# Side-chain substitutions in a minibinder against Cupin

Target, Cupin: MNLKSTDEFISAIRLVNNADGTSTFETGKIPTLKPMNTTAFWISNTTEEWEKKMHTAPRRQYVVTLKGNIRFKVSNGSTFDIQPGIILLAEDVEGEGHSWEIEEGEKWERLYIPIAGDAESFFIQDPE

Starting minibinder: RKLETMTFDLQGLTREQAIKYLKRQAKFLEISDEDLNELLKQVEELDFEAPIVQVTLERWVNQ

Computed backbone of the complex, before any changes:
């Protein structure tokens, strides 16, 4: 039945470091149907208050939100929102990192899916 | 004053990576050398193959 599809991507936002060590983000997408290796993935529904201050990602990873609307902030104060349907690709493993906030009473339910150090993320940045 | 509890999820990291990560976060979060050493002692005793790999710090914060 799948005769043709021109919409073979999932929206994504990439957290990344600039050359000067500050953090930024890129909007884009990740293609569907790409096999991806990971060691293990896990589910979380808890958050830490310290994460609302600047911190780096512990590793390259996809973060797939199942429930919640989370506002992320990068070095220059720019923000973006993460919610179901938008994959977060966290690659700000060094540098100044990011912070995030969530509205009072809202929960963030998500999967963490590690990416091996030099493995391809398949992220495709939106054009300028 | 209030008591702040901080839990750091180290899942998926090697011991070496966890040490580097905690040192980096300590700078951002202004964690004292004494408190960082406490976290690193916990890391020394962790089984990184366990289902849950985390360390916890409790500290008093002035208002």
């Amino acid at each position: 039945m799948n005769l043709k599809s021109t919409d073979e991507f999932i929206s994504a936002i990439r957290l990344v470091n600039n050359a000067d060590g500050t953090s930024t983000f890129e909007t884009g997408k990740i293609p569907t149907l790409k096999p991806m290796n990971t060691t293990a993935f896990w589910i979380s529904n808890t958050t830490e208050e310290w994460e609302k201050k600047m911190h780096t990602a512990p590793r390259r990873q996809y973060v797939v939100t199942l429930k919640g609307n989370i506002r992320f902030k990068v070095s220059n104060g720019s923000t973006f929102d993460i919610q179901p349907g938008i994959i977060l690709l966290a690659e700000d493993v060094e540098g100044e990192g990011h912070s995030w906030e969530i509205e009072e009473g809202e929960k963030w339910e998500r999967l963490y899916i590690p990416i091996a150090g030099d493995a391809e993320s398949f992220f495709i940045q939106d054009p300028e | 004053r209030k008591l702040e509890t901080m839990t750091f999820d180290l899942q998926g990291l090697t011991r070496e990576q966890a040490i580097k990560y905690l040192k980096r976060q300590a700078k951002f979060l202004e964690i004292s050398d004494e408190d960082l050493n406490e976290l690193l002692k916990q890391v020394e005793e962790l089984d990184f193959e366990a289902p849950i790999v985390q360390v916890t710090l409790e500290r008093w914060v002035n208002q």

All structures and binding outcomes here are computed predictions, with no experimental measurements behind them.

## The first strand and the helix

The first mutant is Q11F/G12P/Y21I. Binder Q11 rests against target W42 and makes a backbone hydrogen bond to target R59, G12 grazes both, and helix residue Y21 lies against target P58. With these substitutions, predicted binding comes out far weaker than for the starting design, which remains the running best. No reliable bound arrangement emerges. Proline may distort the backbone beside the hydrogen bond, but the three effects cannot be separated.

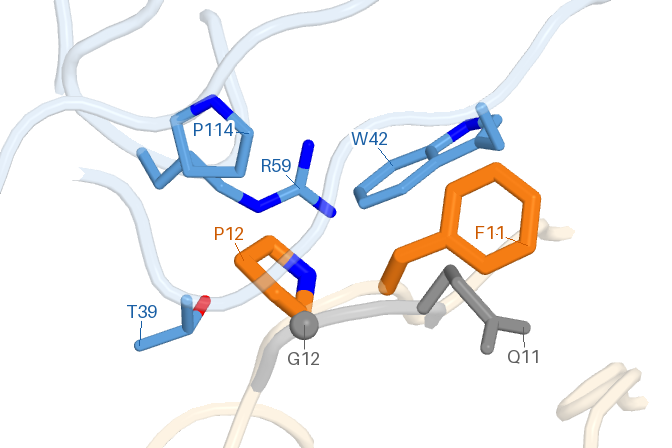
Q11F/G12P overlaid on the starting pose near target W42 and R59, with old side chains gray, new ones orange and target residues blue. These views use one predicted model apiece and draw its polar contacts as dashes; only those that persist from model to model count as bonds in the text.

L29F changes a helix leucine that sits against target W50 and K53. This variant is predicted to bind less strongly, and its placement on the target is uncertain. The rigid ring may be too bulky for the space that leucine fills.

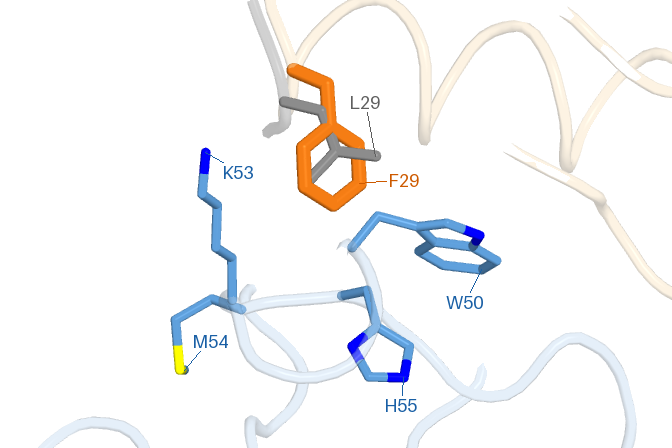
L29F beside target W50, K53, M54 and H55.

T7V/F8G alters the first strand, where the T7 backbone hydrogen-bonds to target E48 and W50, and F8 contacts W50. If the binder acquires this pair, the complex is expected to be far less stable. It has no dependable modelled structure. Glycine removes an aromatic contact and tends to loosen strands, a plausible cause, though T7V may contribute.

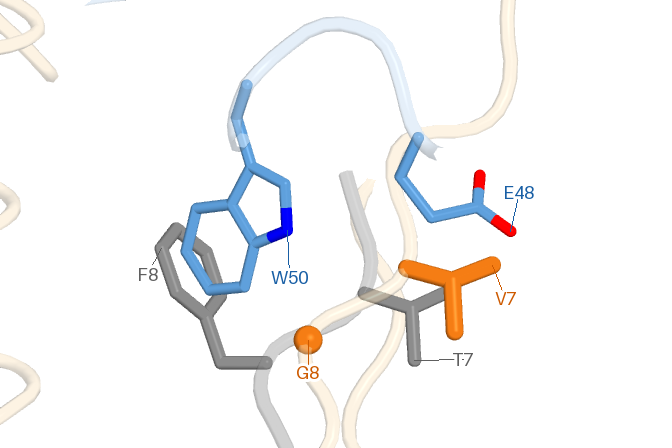
T7V/F8G beside target E48 and W50.

D9W/F28S replaces an aspartate that only brushes target W42 and R59, and a phenylalanine lying across target M54, T56 and E96. With both, computed binding comes out stronger, and this mutant becomes the running best. W9 leans on target W42 and makes a backbone hydrogen bond to target R59, while S28 just reaches M54. Binder E4 gains a hydrogen bond to the target W50 backbone, and T7 gains one to target E48 but loses its bond to W50. The indole may add useful buried surface, or serine may relieve crowding at the helix.

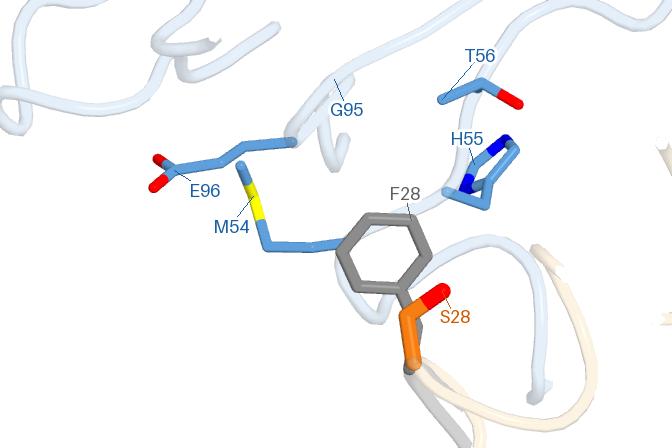
F28S near target M54, T56 and E96.

## Around target W42, W50 and T56

M6F/Q11E/R24W changes M6, which contacts target W50, and Q11, which meets target W42 and R59. It also removes R24, which touches target E94 and hydrogen-bonds to T56 and the V93 backbone. The variant is predicted to bind far less strongly than the running best, and cannot be placed with confidence. Tryptophan is unlikely to reproduce arginine's polar contacts, but any of the three could be responsible.

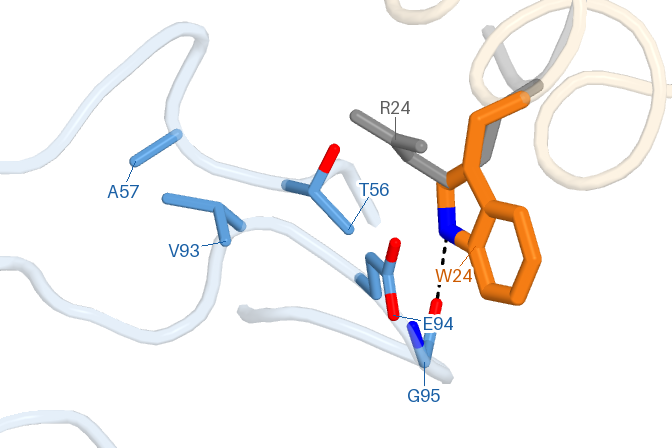
R24W near target T56, V93 and E94.

M6L/Q11N makes milder changes to the methionine on target W50 and the glutamine on target W42 and R59. Assuming the binder takes both, the modelled complex is less stable. L6 and N11 keep the same partners, but the hydrogen bonds from binder E4 to target W50 and from binder W9 to target R59 disappear. The shorter side chains may subtly change how the strand sits.

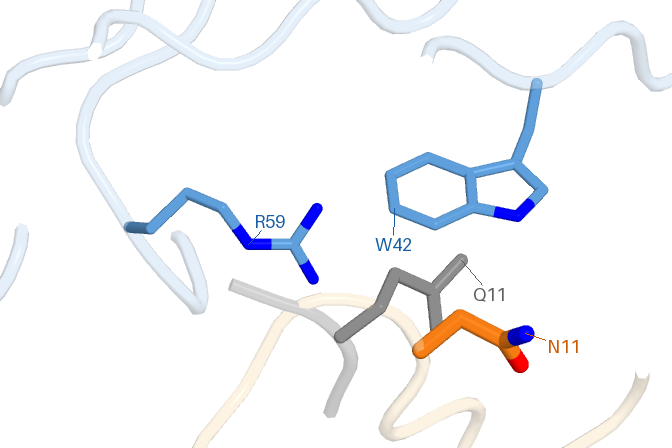
Q11N beside target W42 and R59.

M6L/I52E pairs the same substitution at target W50 with one on the binder's second strand, where I52 has no lasting target contact. With this pair, predicted binding comes out weaker than for the running best. L6 still meets target W50 and E52 finds no steady partner. Binder T7 trades its hydrogen bonds to target E48 for one to W50, and E4 loses its own. Glutamate favors strands less than isoleucine does, so the cost may arise through the binder's fold.

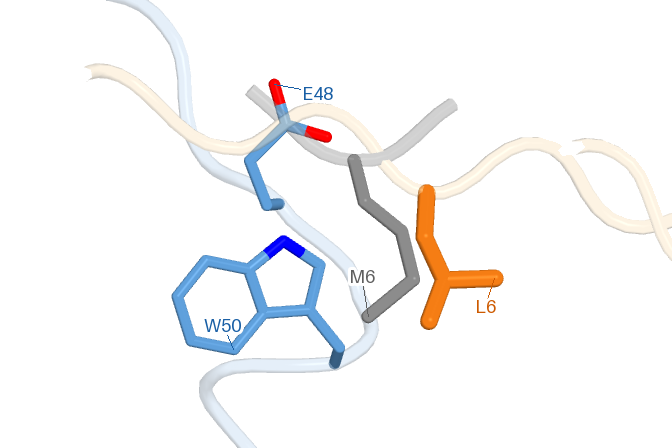
M6L beside target E48 and W50.

In T7K/R24L/R59D, the original T7 hydrogen-bonds to target E48, R24 engages target T56, V93 and E94, and the binder's own R59 lies near the like-charged target K53. The variant is expected to bind less strongly. None of the new residues holds a steady contact, and the binder shifts: K2 and T5 now meet target W50, while F8 moves from W50 to W42. Lost hydrogen bonds may outweigh any relief of charge repulsion.

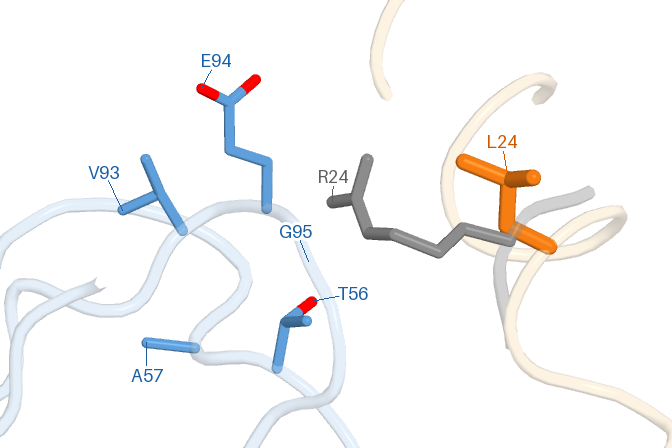
R24L near target T56, V93 and E94.

E4D/Q25R shortens the glutamate bonded to the target W50 backbone and replaces a glutamine that touches target H55 and hydrogen-bonds to T56. Should the binder acquire both, the predicted complex is far less stable. No trustworthy binding geometry results. Arginine may be too long for the site by H55, and aspartate may fall short of its partner.

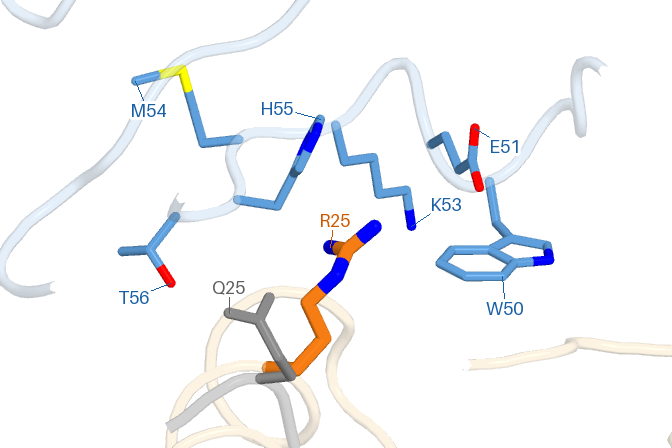
Q25R among target W50, K53, M54, H55 and T56.

M6W/Q11I returns to the methionine against target W50 and the glutamine against target W42 and R59. With these two, modelled binding comes out weaker. W6 reaches target K53 as well as W50, and I11 retains glutamine's contacts. Binder T7 regains its backbone bond to target W50, but hydrogen bonds from binder E4, T7 and W9 to target W50, E48 and R59, respectively, are lost. The added hydrophobic bulk apparently does not make up for them.

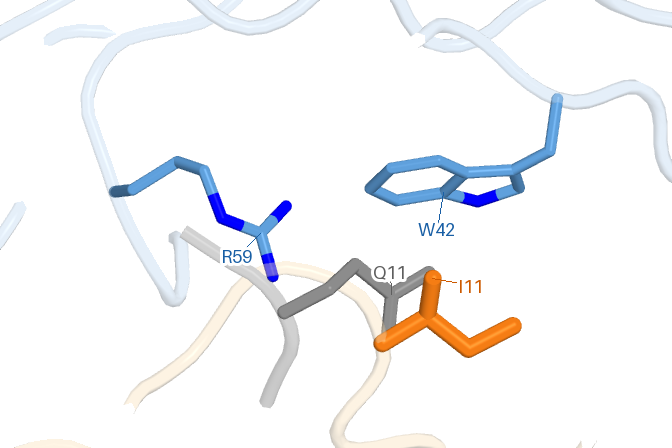
Q11I beside target W42 and R59.

## The target loop from K53 to R59

Q25K/S28V/L29F changes one face of the helix: Q25 at target H55 and T56, S28 at the edge of target M54, and L29 on target W50 and K53. This variant is computed to bind far less strongly, with no well-defined position on the target. L29F was already unfavorable alone, and a long lysine and a branched valine may add to the crowding.

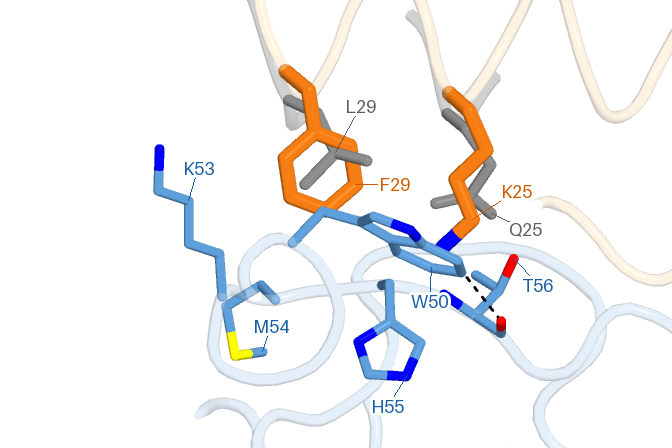
L29F and Q25K near target W50, K53, H55 and T56.

L10F/Q11R/Y21W replaces L10, which skims target R59, Q11, on target W42 and R59, and Y21, on target P58. Assuming the binder acquires all three, the complex is predicted to be more stable, making this the running best. R11 keeps glutamine's contacts, extends to target Y112 and hydrogen-bonds to S44. W21 spans target W50 and P58 and hydrogen-bonds to T56, including its backbone. F10 has no steady target contact, and several hydrogen bonds along the strand rearrange. Arginine's reach and tryptophan's broad ring and NH donor probably explain the gain, although neither is tested alone.

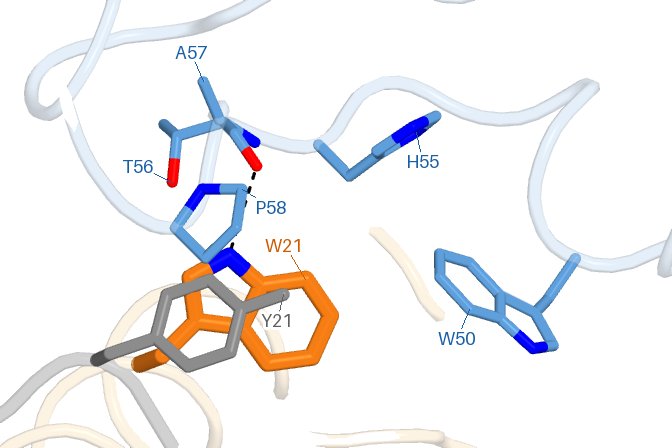
Y21W among target W50, H55, T56 and P58.

Q25N shortens by one methylene the amide side chain that touches target H55 and hydrogen-bonds to T56 and its backbone. With Q25N, predicted binding comes out stronger, and the substitution joins the running best. N25 keeps all those interactions, while binder E30 goes from a salt bridge with target K53 to simple packing. The contacts do not explain the gain; perhaps the shorter chain gives up less flexibility on binding.

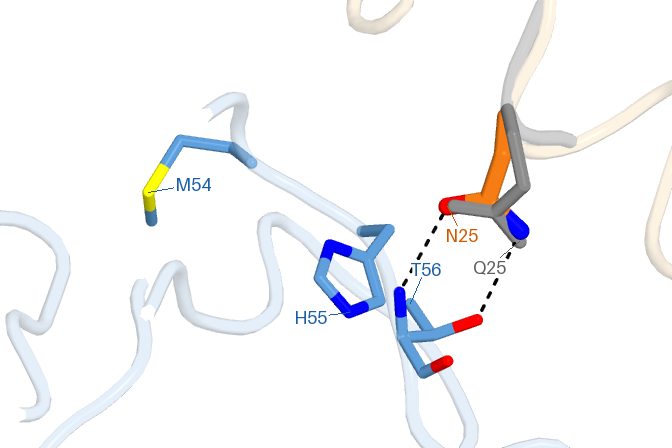
Q25N beside target M54, H55 and T56.

## Target E94 and the strand-facing surface

R24Q replaces an arginine that now lies against target T56 and E94. The variant is predicted to bind about as strongly, so the running best keeps R24. Q24 hydrogen-bonds to the target V93 backbone, suggesting that a neutral polar side chain can serve here.

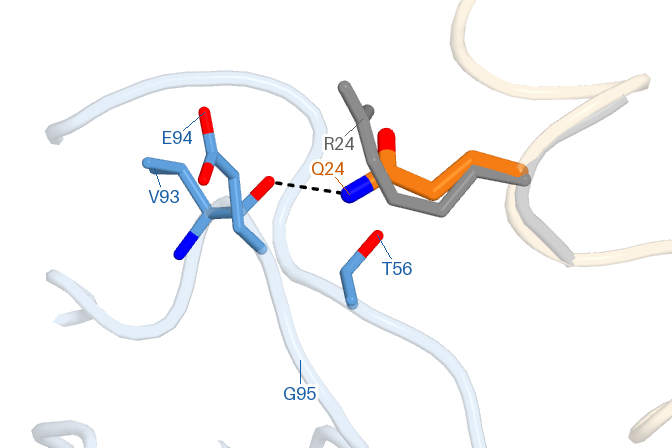
R24Q near target T56, V93 and E94.

G12K/R24Q repeats that change beside target T56 and E94 and also replaces the loop glycine that lightly touches target W42 and R59. If the binder takes both, the complex is expected to be far less stable. No convincing bound structure forms. Because R24Q alone is tolerated, G12K is the likely cause. The loop may need glycine's small size or backbone freedom.

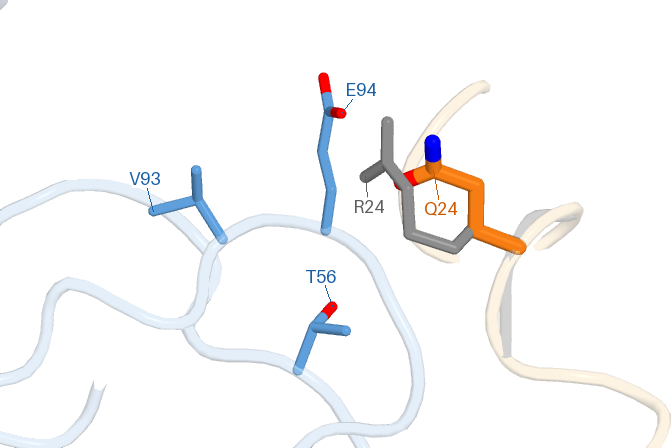
R24Q overlaid on the earlier design's pose near target T56, V93 and E94.

T7R/W9E/G12I changes T7, whose backbone bonds to target E48 and W50, W9, now resting on target T46 and E48, and the same glycine near target W42 and R59. With these, computed binding comes out far weaker than for the running best. R7 keeps only the bond to target W50, E9 has no stable partner, and I12 presses against target A40 and W42. Binder R11 loses target S44 and Y112. Isoleucine may displace this neighboring arginine, while glutamate gives up the indole's packing and may be repelled by target E48.

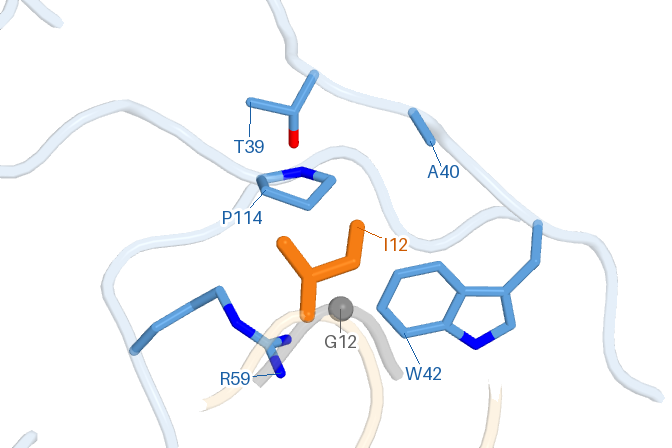
G12I near target A40, W42 and R59.

M6L on its own swaps the methionine against target W50 for leucine. The variant is predicted to bind about as strongly, and the running best keeps M6. L6 maintains the contact, though binder T7 loses its backbone bond to target E48. This suggests that Q11N and I52E account for the earlier losses alongside M6L, although those mutants have a different background.

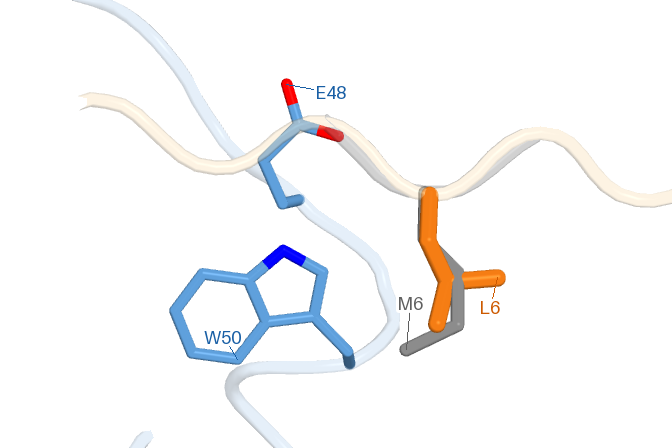
M6L next to target E48 and W50.

## The whole interface

The best design of the series carries D9W/L10F/Q11R/Y21W/Q25N/F28S and is predicted to bind far more strongly than the start, with a confidently modelled interface.

Its sequence: RKLETMTFWFRGLTREQAIKWLKRNAKSLEISDEDLNELLKQVEELDFEAPIVQVTLERWVNQ

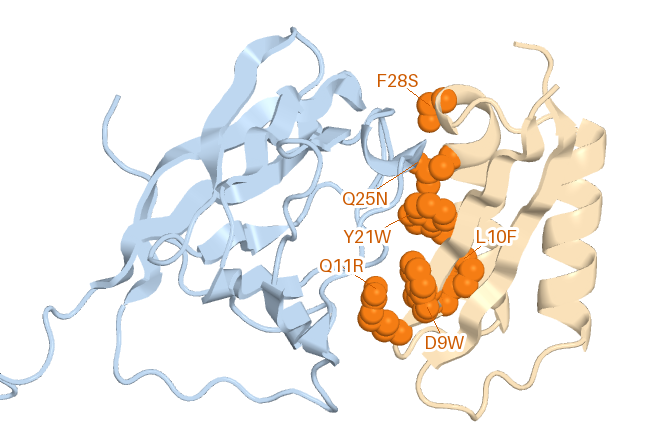
The final complex, with the target pale blue, the binder pale orange and side chains that differ from the start as orange spheres.

Along the binder's first strand, the predictions favor methionine or leucine at 6 and a retained F8 against target W50, with the T7 backbone bonded to target E48 and W50. They favor tryptophan at 9, over target T46 and E48, and arginine at 11, reaching target W42, S44 and Y112 while its backbone holds target R59.

On the helix, they favor tryptophan at 21, spanning target W50, H55 and P58 and bonding to T56, and a short amide at 25 for target H55 and T56. Position 24 accepts arginine or glutamine. Serine at 28 fits against target M54, and leucine at 29 suits target W50 and K53. Of the retained substitutions, only Q25N is tested alone, so the others are supported as groups.

The predictions disfavor phenylalanine at binder position 29 and replacing G12. Mutants with a long positive side chain at 25, a hydrophobic one at 24, glycine at 8, or glutamate at 9 or 52 also fare worse, though always alongside other substitutions.